User: The target is bacterial 6-carboxy-5,6,7,8-tetrahydropterin synthase.

Target sequence: MPRTATIDLFKESMKFSAGHFTIFSATERENLHGHNFTLRVRITGVVDDNGMLFDYRATKRRLIALCAAWNETLLLPERSPHLRLDTSDPAEVRARFGDELLRFLPRDVTLLPVVNVTLEELSRLIGERLAVDPEVGGDPTILAMVVEVASGPGQRIAWRWSRAGEGP

Starting minibinder: GDPKIEWDDADEVTDAERRKLVEYAEKRLLRNMKLAGRKARSIRVRLIEDDKEKGQREWLIAIVEEKGYATEAYVTFDV

Co-folded model of the target and the binder:
């Protein structure tokens, strides 16, 4: 019966203030606004014979760096069927929603490979990156993880992953 | 099609809560999944907290995807 433990990565620096808007249809979206997002990642794994969990320090550093990169930017969805993005001019990012044209400096924008910038898509995006990471999901001693993104009190989404078919 | 919503606490849900929980699950969570080419295998909704002192209730919507991933949305109601 192998021992397991869970590391809870929830640091003060695992947060980002970012702008966004949710897109509901080809004709309806929110006005641009912002949230103070927080990220929390819990990873469950096998404790080895030396009483140690996997080395999560690199994973923590990458999550902090991800938050820093998204901080103080507008998050735009690259995969929305309702938002056409044009980055052909290196001086600007153009986003077209129907007849509306939004123009931004590139340094103010983070483009994400999501269909919508929502808590569920952000948590999934981060979680799927961890799931394929050789040091996390690719490490057979890692059994489960939970990625939670929140935009404020009472507004949080968790993405949950567990390793299927792992025997003792 | 889409899986039917499985209610763990159907006798606890009010009509207003049911409408909002169903709308959130179908028109937001499932809609984004379909746009991304992903498919839900199950949807469960249950009451996880009923705080009578604060007048708040919290419901959980859990959607399991084909690859075993789960999305858990927490929805709070003032009562």
């Amino acid at each position: 019966m192998p021992r397991t433990a869970t590391i809870d990565l929830f640091k003060e620096s695992m947060k980002f203030s970012a702008g966004h808007f949710t897109i509901f249809s080809a004709t309806e979206r929110e006005n641009l606004h912002g949230h103070n997002f927080t990220l929390r990642v819990r990873i469950t794994g096998v404790v080895d014979d030396n009483g140690m969990l996997f080395d999560y320090r690199a994973t923590k550093r990458r999550l902090i760096a991800l938050c820093a990169a998204w901080n103080e930017t507008l998050l735009l969805p690259e995969r929305s069927p309702h938002l056409r993005l044009d980055t052909s001019d290196p001086a600007e990012v153009r986003a077209r929603f129907g007849d509306e044209l939004l123009r931004f400096l590139p340094r103010d924008v983070t483009l994400l490979p999501v269909v919508n910038v929502t808590l569920e898509e952000l948590s999934r995006l981060i979680g799927e990156r961890l799931a394929v990471d050789p040091e996390v999901g690719g490490d057979p001693t890692i059994l489960a993880m939970v990625v939670e993104v929140a935009s404020g009190p009472g507004q949080r989404i968790a993405w949950r992953w567990s390793r299927a078919g792992e025997g003792p | 099609g889409d899986p039917k919503i499985e209610w763990d606490d159907a006798d606890e849900v009010t009509d207003a809560e049911r409408r909002k929980l169903v709308e959130y699950a179908e028109k937001r969570l499932l809609r984004n999944m379909k746009l991304a080419g992903r498919k839900a295998r199950s949807i469960r909704v249950r009451l996880i907290e009923d705080d009578k002192e604060k007048g708040q209730r919290e419901w959980l919507i859990a959607i399991v995807e084909e690859k075993g991933y789960a999305t858990e949305a927490y929805v709070t109601f003032d009562v």

Expert: All structures and outcomes here are model predictions rather than experimental findings.

User: What does Y74S do in the binder's third strand?

Expert: It is expected to reduce affinity, so the parent stays. Y74 rests against target R156, whereas serine only grazes R156 and G154. The ring probably offers the long arginine side chain a surface that serine cannot.

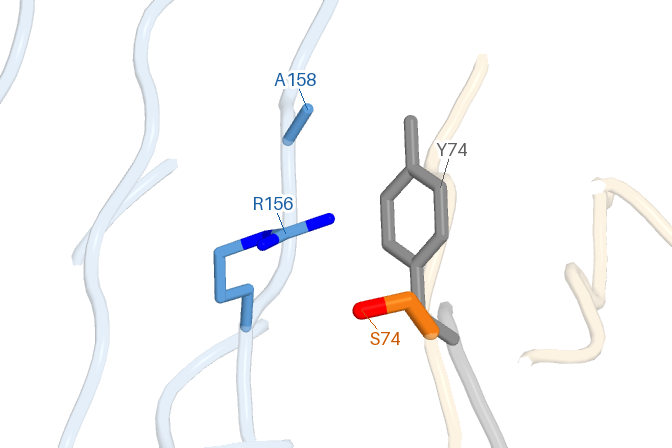
Y74S beside target R156 and A158, with the old side chain gray, the new one orange and target residues blue. Here and below, any dashes link polar atoms that lie close in one sampled model; the text counts only contacts that most of the models share.

User: And E72P, on the same strand?

Expert: A large reduction in affinity is expected, and E72 stays. It makes a backbone hydrogen bond with target A158 and a salt bridge with R160, while the variant cannot be placed reliably. Proline lacks both the charge and a backbone NH, so it probably disrupts strand pairing as well as the bridge.

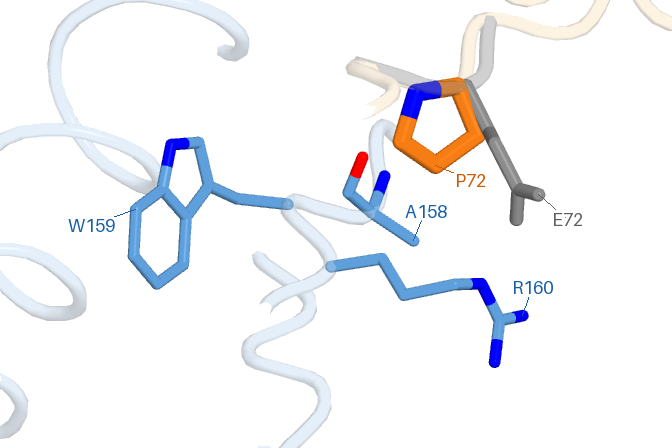
E72P laid onto the parent's pose, with target A158, W159 and R160.

User: What about L35V in the first helix?

Expert: Predicted affinity is essentially unchanged, and the parent keeps leucine. Both side chains sit against target P81 and V115, suggesting that this nonpolar patch accepts either size.

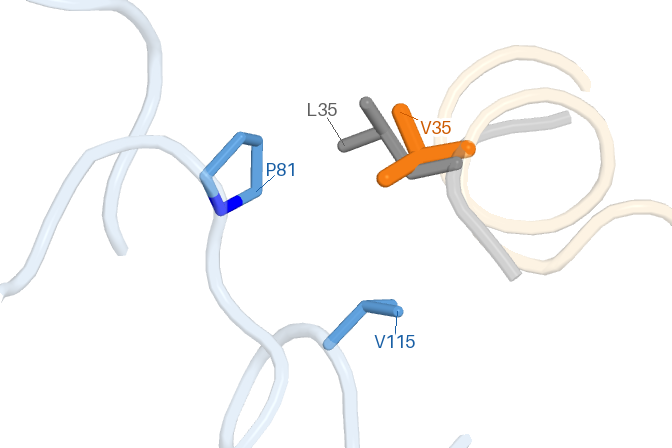
L35V with target P81 and V115.

User: How does a step combining A16E and A70P fare?

Expert: The pair is expected to enhance affinity and gives the new parent. Helix position 16 has no stable target contact either way, and loop position 70 keeps its backbone hydrogen bond with target R160. Binder Y69 gains a hydrogen bond to target W161, while binder R28 trades its salt bridge with target E120 for contact with F24. Proline may steady the loop, but this step does not separate the changes.

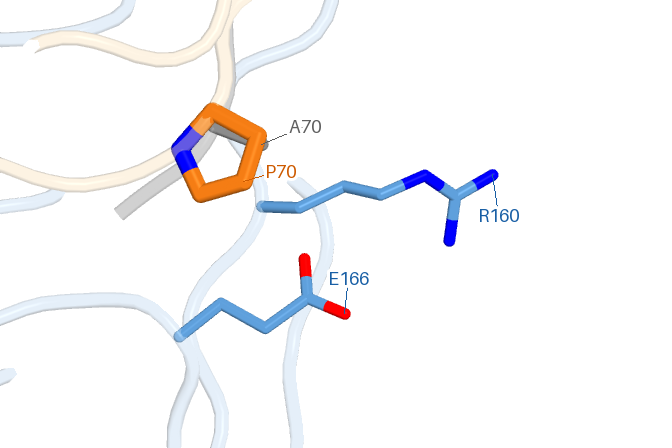
A70P with target R160 and E166.

User: What happens with A36S in the first helix?

Expert: Affinity is expected to stay about level, so the change is not adopted. Serine lies against target V115 as alanine does. Binder N32 and A73 gain packing with target N116 and I157, respectively, while binder R28 loses it with target F24.

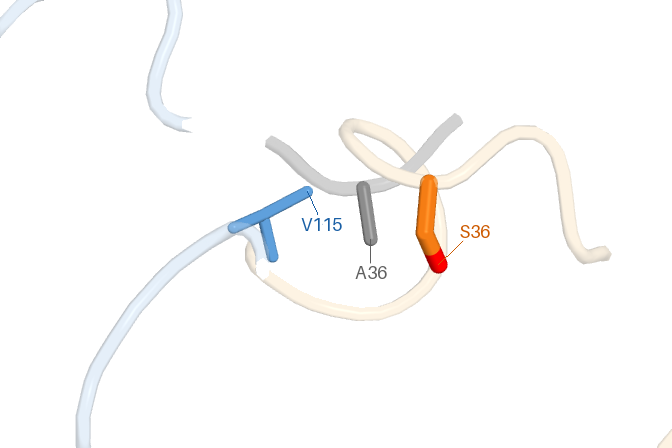
A36S beside target V115.

User: And P70R together with V75M?

Expert: These changes are expected to reduce affinity, and neither is kept. R70 retains the backbone bond and leans on target R160, but brings like charges together. In the third strand, M75 only brushes target G154, as valine does. Binder Y24 and N32 gain packing, while R28 loses it with target F24 and Y69 loses its bond to target W161. Repulsion or a looser loop could contribute, though methionine's share is unknown.

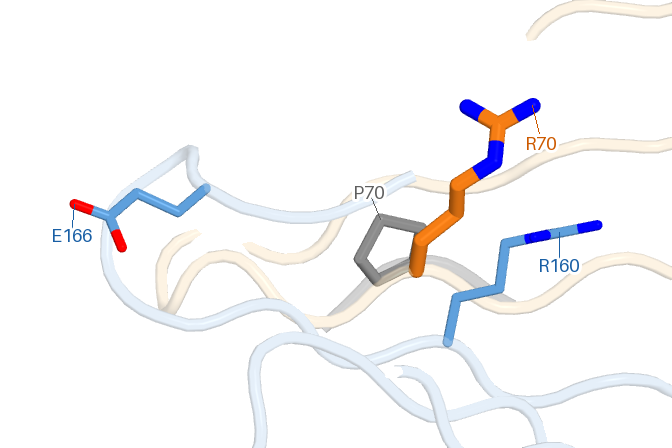
P70R with target R160 and E166.

User: What does V75I do alone?

Expert: Enhanced affinity is expected, and I75 joins the parent. Valine grazes target G154, and isoleucine also grazes Q155. Such faint contacts explain little; the larger branched side chain may support the binder's own strand.

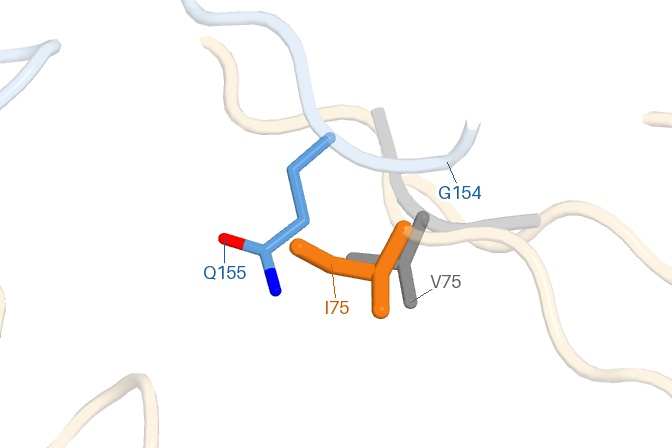
V75I with target G154 and Q155.

User: How about E66S, in a loop?

Expert: This step is expected to reduce affinity, so E66 remains. Glutamate just reaches target P168, and serine has no lasting contact. That small difference does not clearly explain the result.

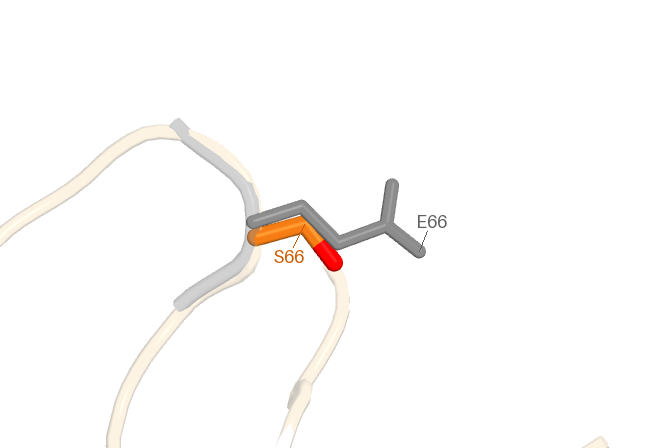
E66S, with no target residue near enough to draw.

User: What follows from E65Q with I75S?

Expert: Predicted affinity is sharply reduced, and the parent stands. Position 65, in the second strand, has no stable target contact before or after. S75 still skims target G154 but no longer Q155, which binder Y24 now rests against. Losing nonpolar bulk at 75 is a plausible cause, though E65Q may contribute.

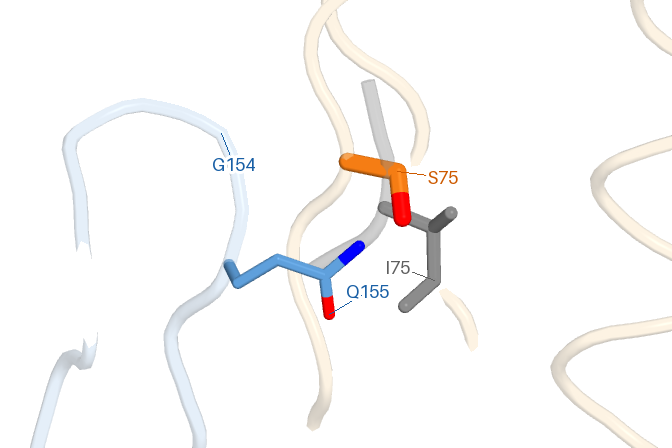
I75S with target G154 and Q155.

User: And P70E in the loop?

Expert: It is expected to reduce affinity, so proline stays. The backbone bond with target R160 persists, but E70 forms no salt bridge to it. Binder R28 regains its bridge to target E120, and binder Y69 meets target E128 while losing its hydrogen bond to W161. Among the residues tried at 70, only proline comes with that bond, suggesting that its rigidity positions Y69.

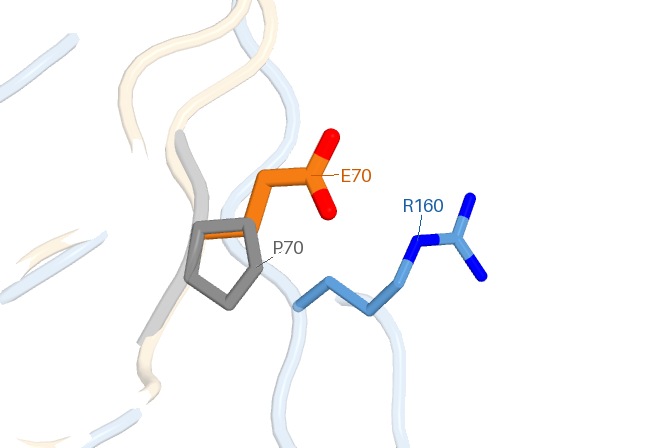
P70E beside target R160.

User: What does E72P do in the current parent?

Expert: Once more it is expected to reduce affinity greatly, and it is discarded. E72 bonds to the backbone of target A158 and both lies along and forms a salt bridge with R160. With proline, no dependable binding arrangement emerges, again consistent with broken strand pairing.

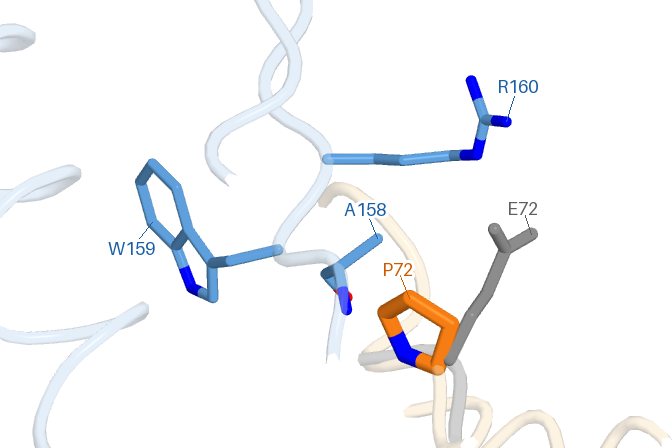
E72P superimposed on the parent's pose, with target A158, W159 and R160.

User: And A36S in this parent?

Expert: Here it is expected to enhance affinity and is carried forward. Serine touches target V115 more lightly than alanine does, while binder N32 settles against V115 and binder Y24 gains a hydrogen bond to target Q155. The parent in which this change is neutral differs only at 75, so the benefit may be indirect and dependent on context.

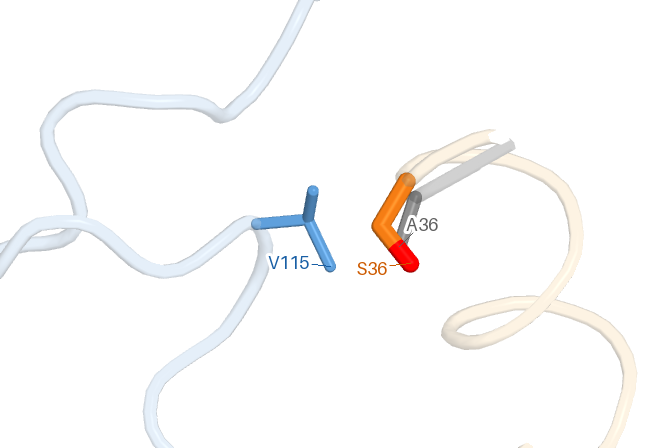
A36S next to target V115.

User: What about T71S with Y74W, both in the third strand?

Expert: Together they are expected to reduce affinity substantially, so both are dropped. S71 keeps threonine's light contacts with target A158 and W159 but loses those with E120 and I157. W74 preserves the backbone bond and packing with target R156 and adds A158. Binder S36 replaces N32 against target V115, and binder A73 meets target I157. These contacts do not explain so large a loss or single out either change.

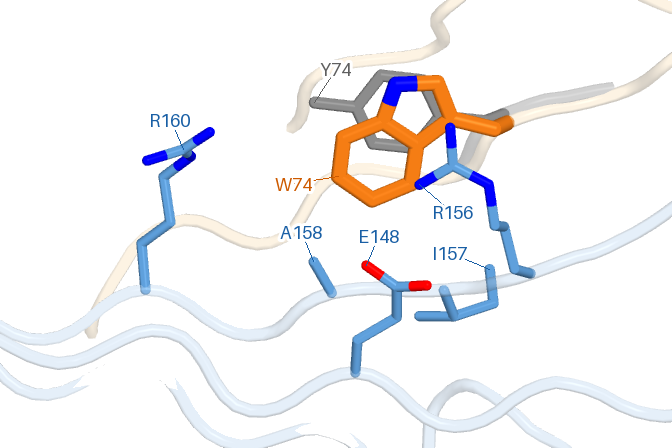
Y74W with target E148, R156, I157, A158 and R160.

User: How does I75Q fare?

Expert: Strongly reduced affinity is expected, and isoleucine stays. Both residues merely brush target G154, but the variant loses binder T76's backbone bond with G154, along with binder Y24's hydrogen bond to target Q155 and packing against I157. A branched nonpolar residue at 75 probably helps hold those binder residues in place.

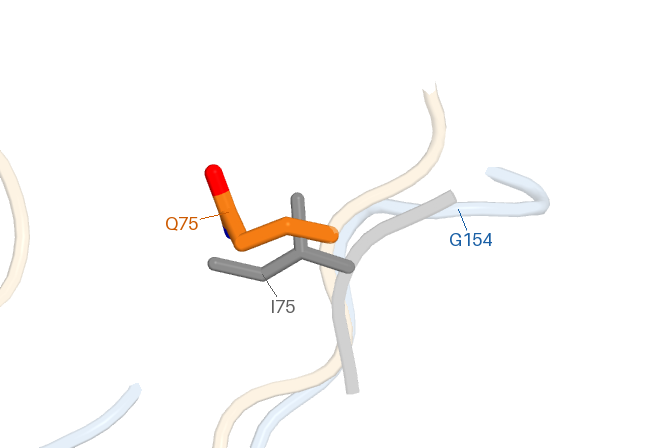
I75Q beside target G154.

User: And R28I in the first helix?

Expert: This change is expected to enhance affinity and is kept. In the parent, arginine only skims target T22, F24, E30 and E120. Isoleucine nestles against target F24 and T118, and binder Y24 gains packing with target Q155. A compact nonpolar side chain seems to suit the phenyl ring and threonine methyl better than a long charged one.

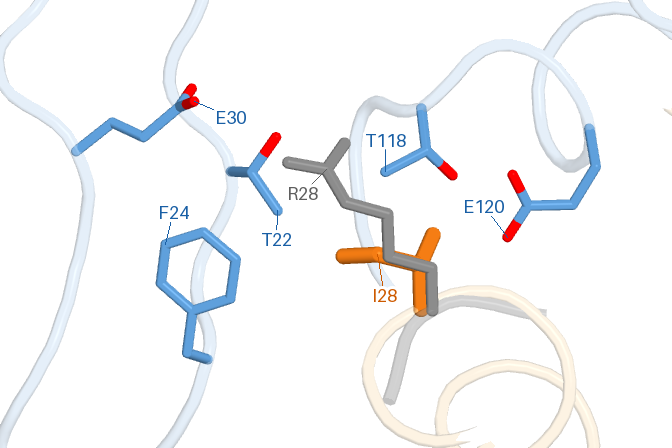
R28I with target T22, F24, E30, T118 and E120.

User: Which design comes out best, and what does this target want?

Expert: The best carries A16E, R28I, A36S, A70P and V75I. Together they are expected to enhance affinity greatly over the start, and the interface is modelled with confidence.

Its sequence is: GDPKIEWDDADEVTDEERRKLVEYAEKILLRNMKLSGRKARSIRVRLIEDDKEKGQREWLIAIVEEKGYPTEAYITFDV

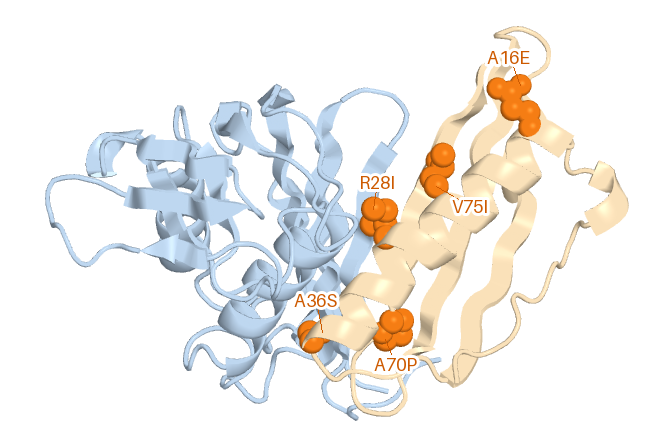
The whole final complex, with the target pale blue, the binder pale orange and side chains that differ from the start as orange spheres.

The predictions favor a binder strand and adjoining loop that pair with the target's backbone, through binder P70, E72, Y74 and T76 opposite target R160, A158, R156 and G154. They prefer rigid proline at 70, glutamate at 72 for target R160, tyrosine at 74 against target R156, and branched nonpolar isoleucine at 75. Binder Y69 adds an aromatic contact with target W159 and W161.

On the helix, they favor isoleucine at 28 for target F24 and T118, leucine or valine at 35 for target P81 and V115, and serine at 36 when I75 is present. Binder Y24, R31 and N32 supply hydrogen bonds, and outside the helix, R38 and E58 form salt bridges with target E121 and R156, though no step varies these positions.

The predictions argue against proline at 72, serine at 66 or 74, charged residues at 70, polar residues at 75, and the T71S and Y74W pair.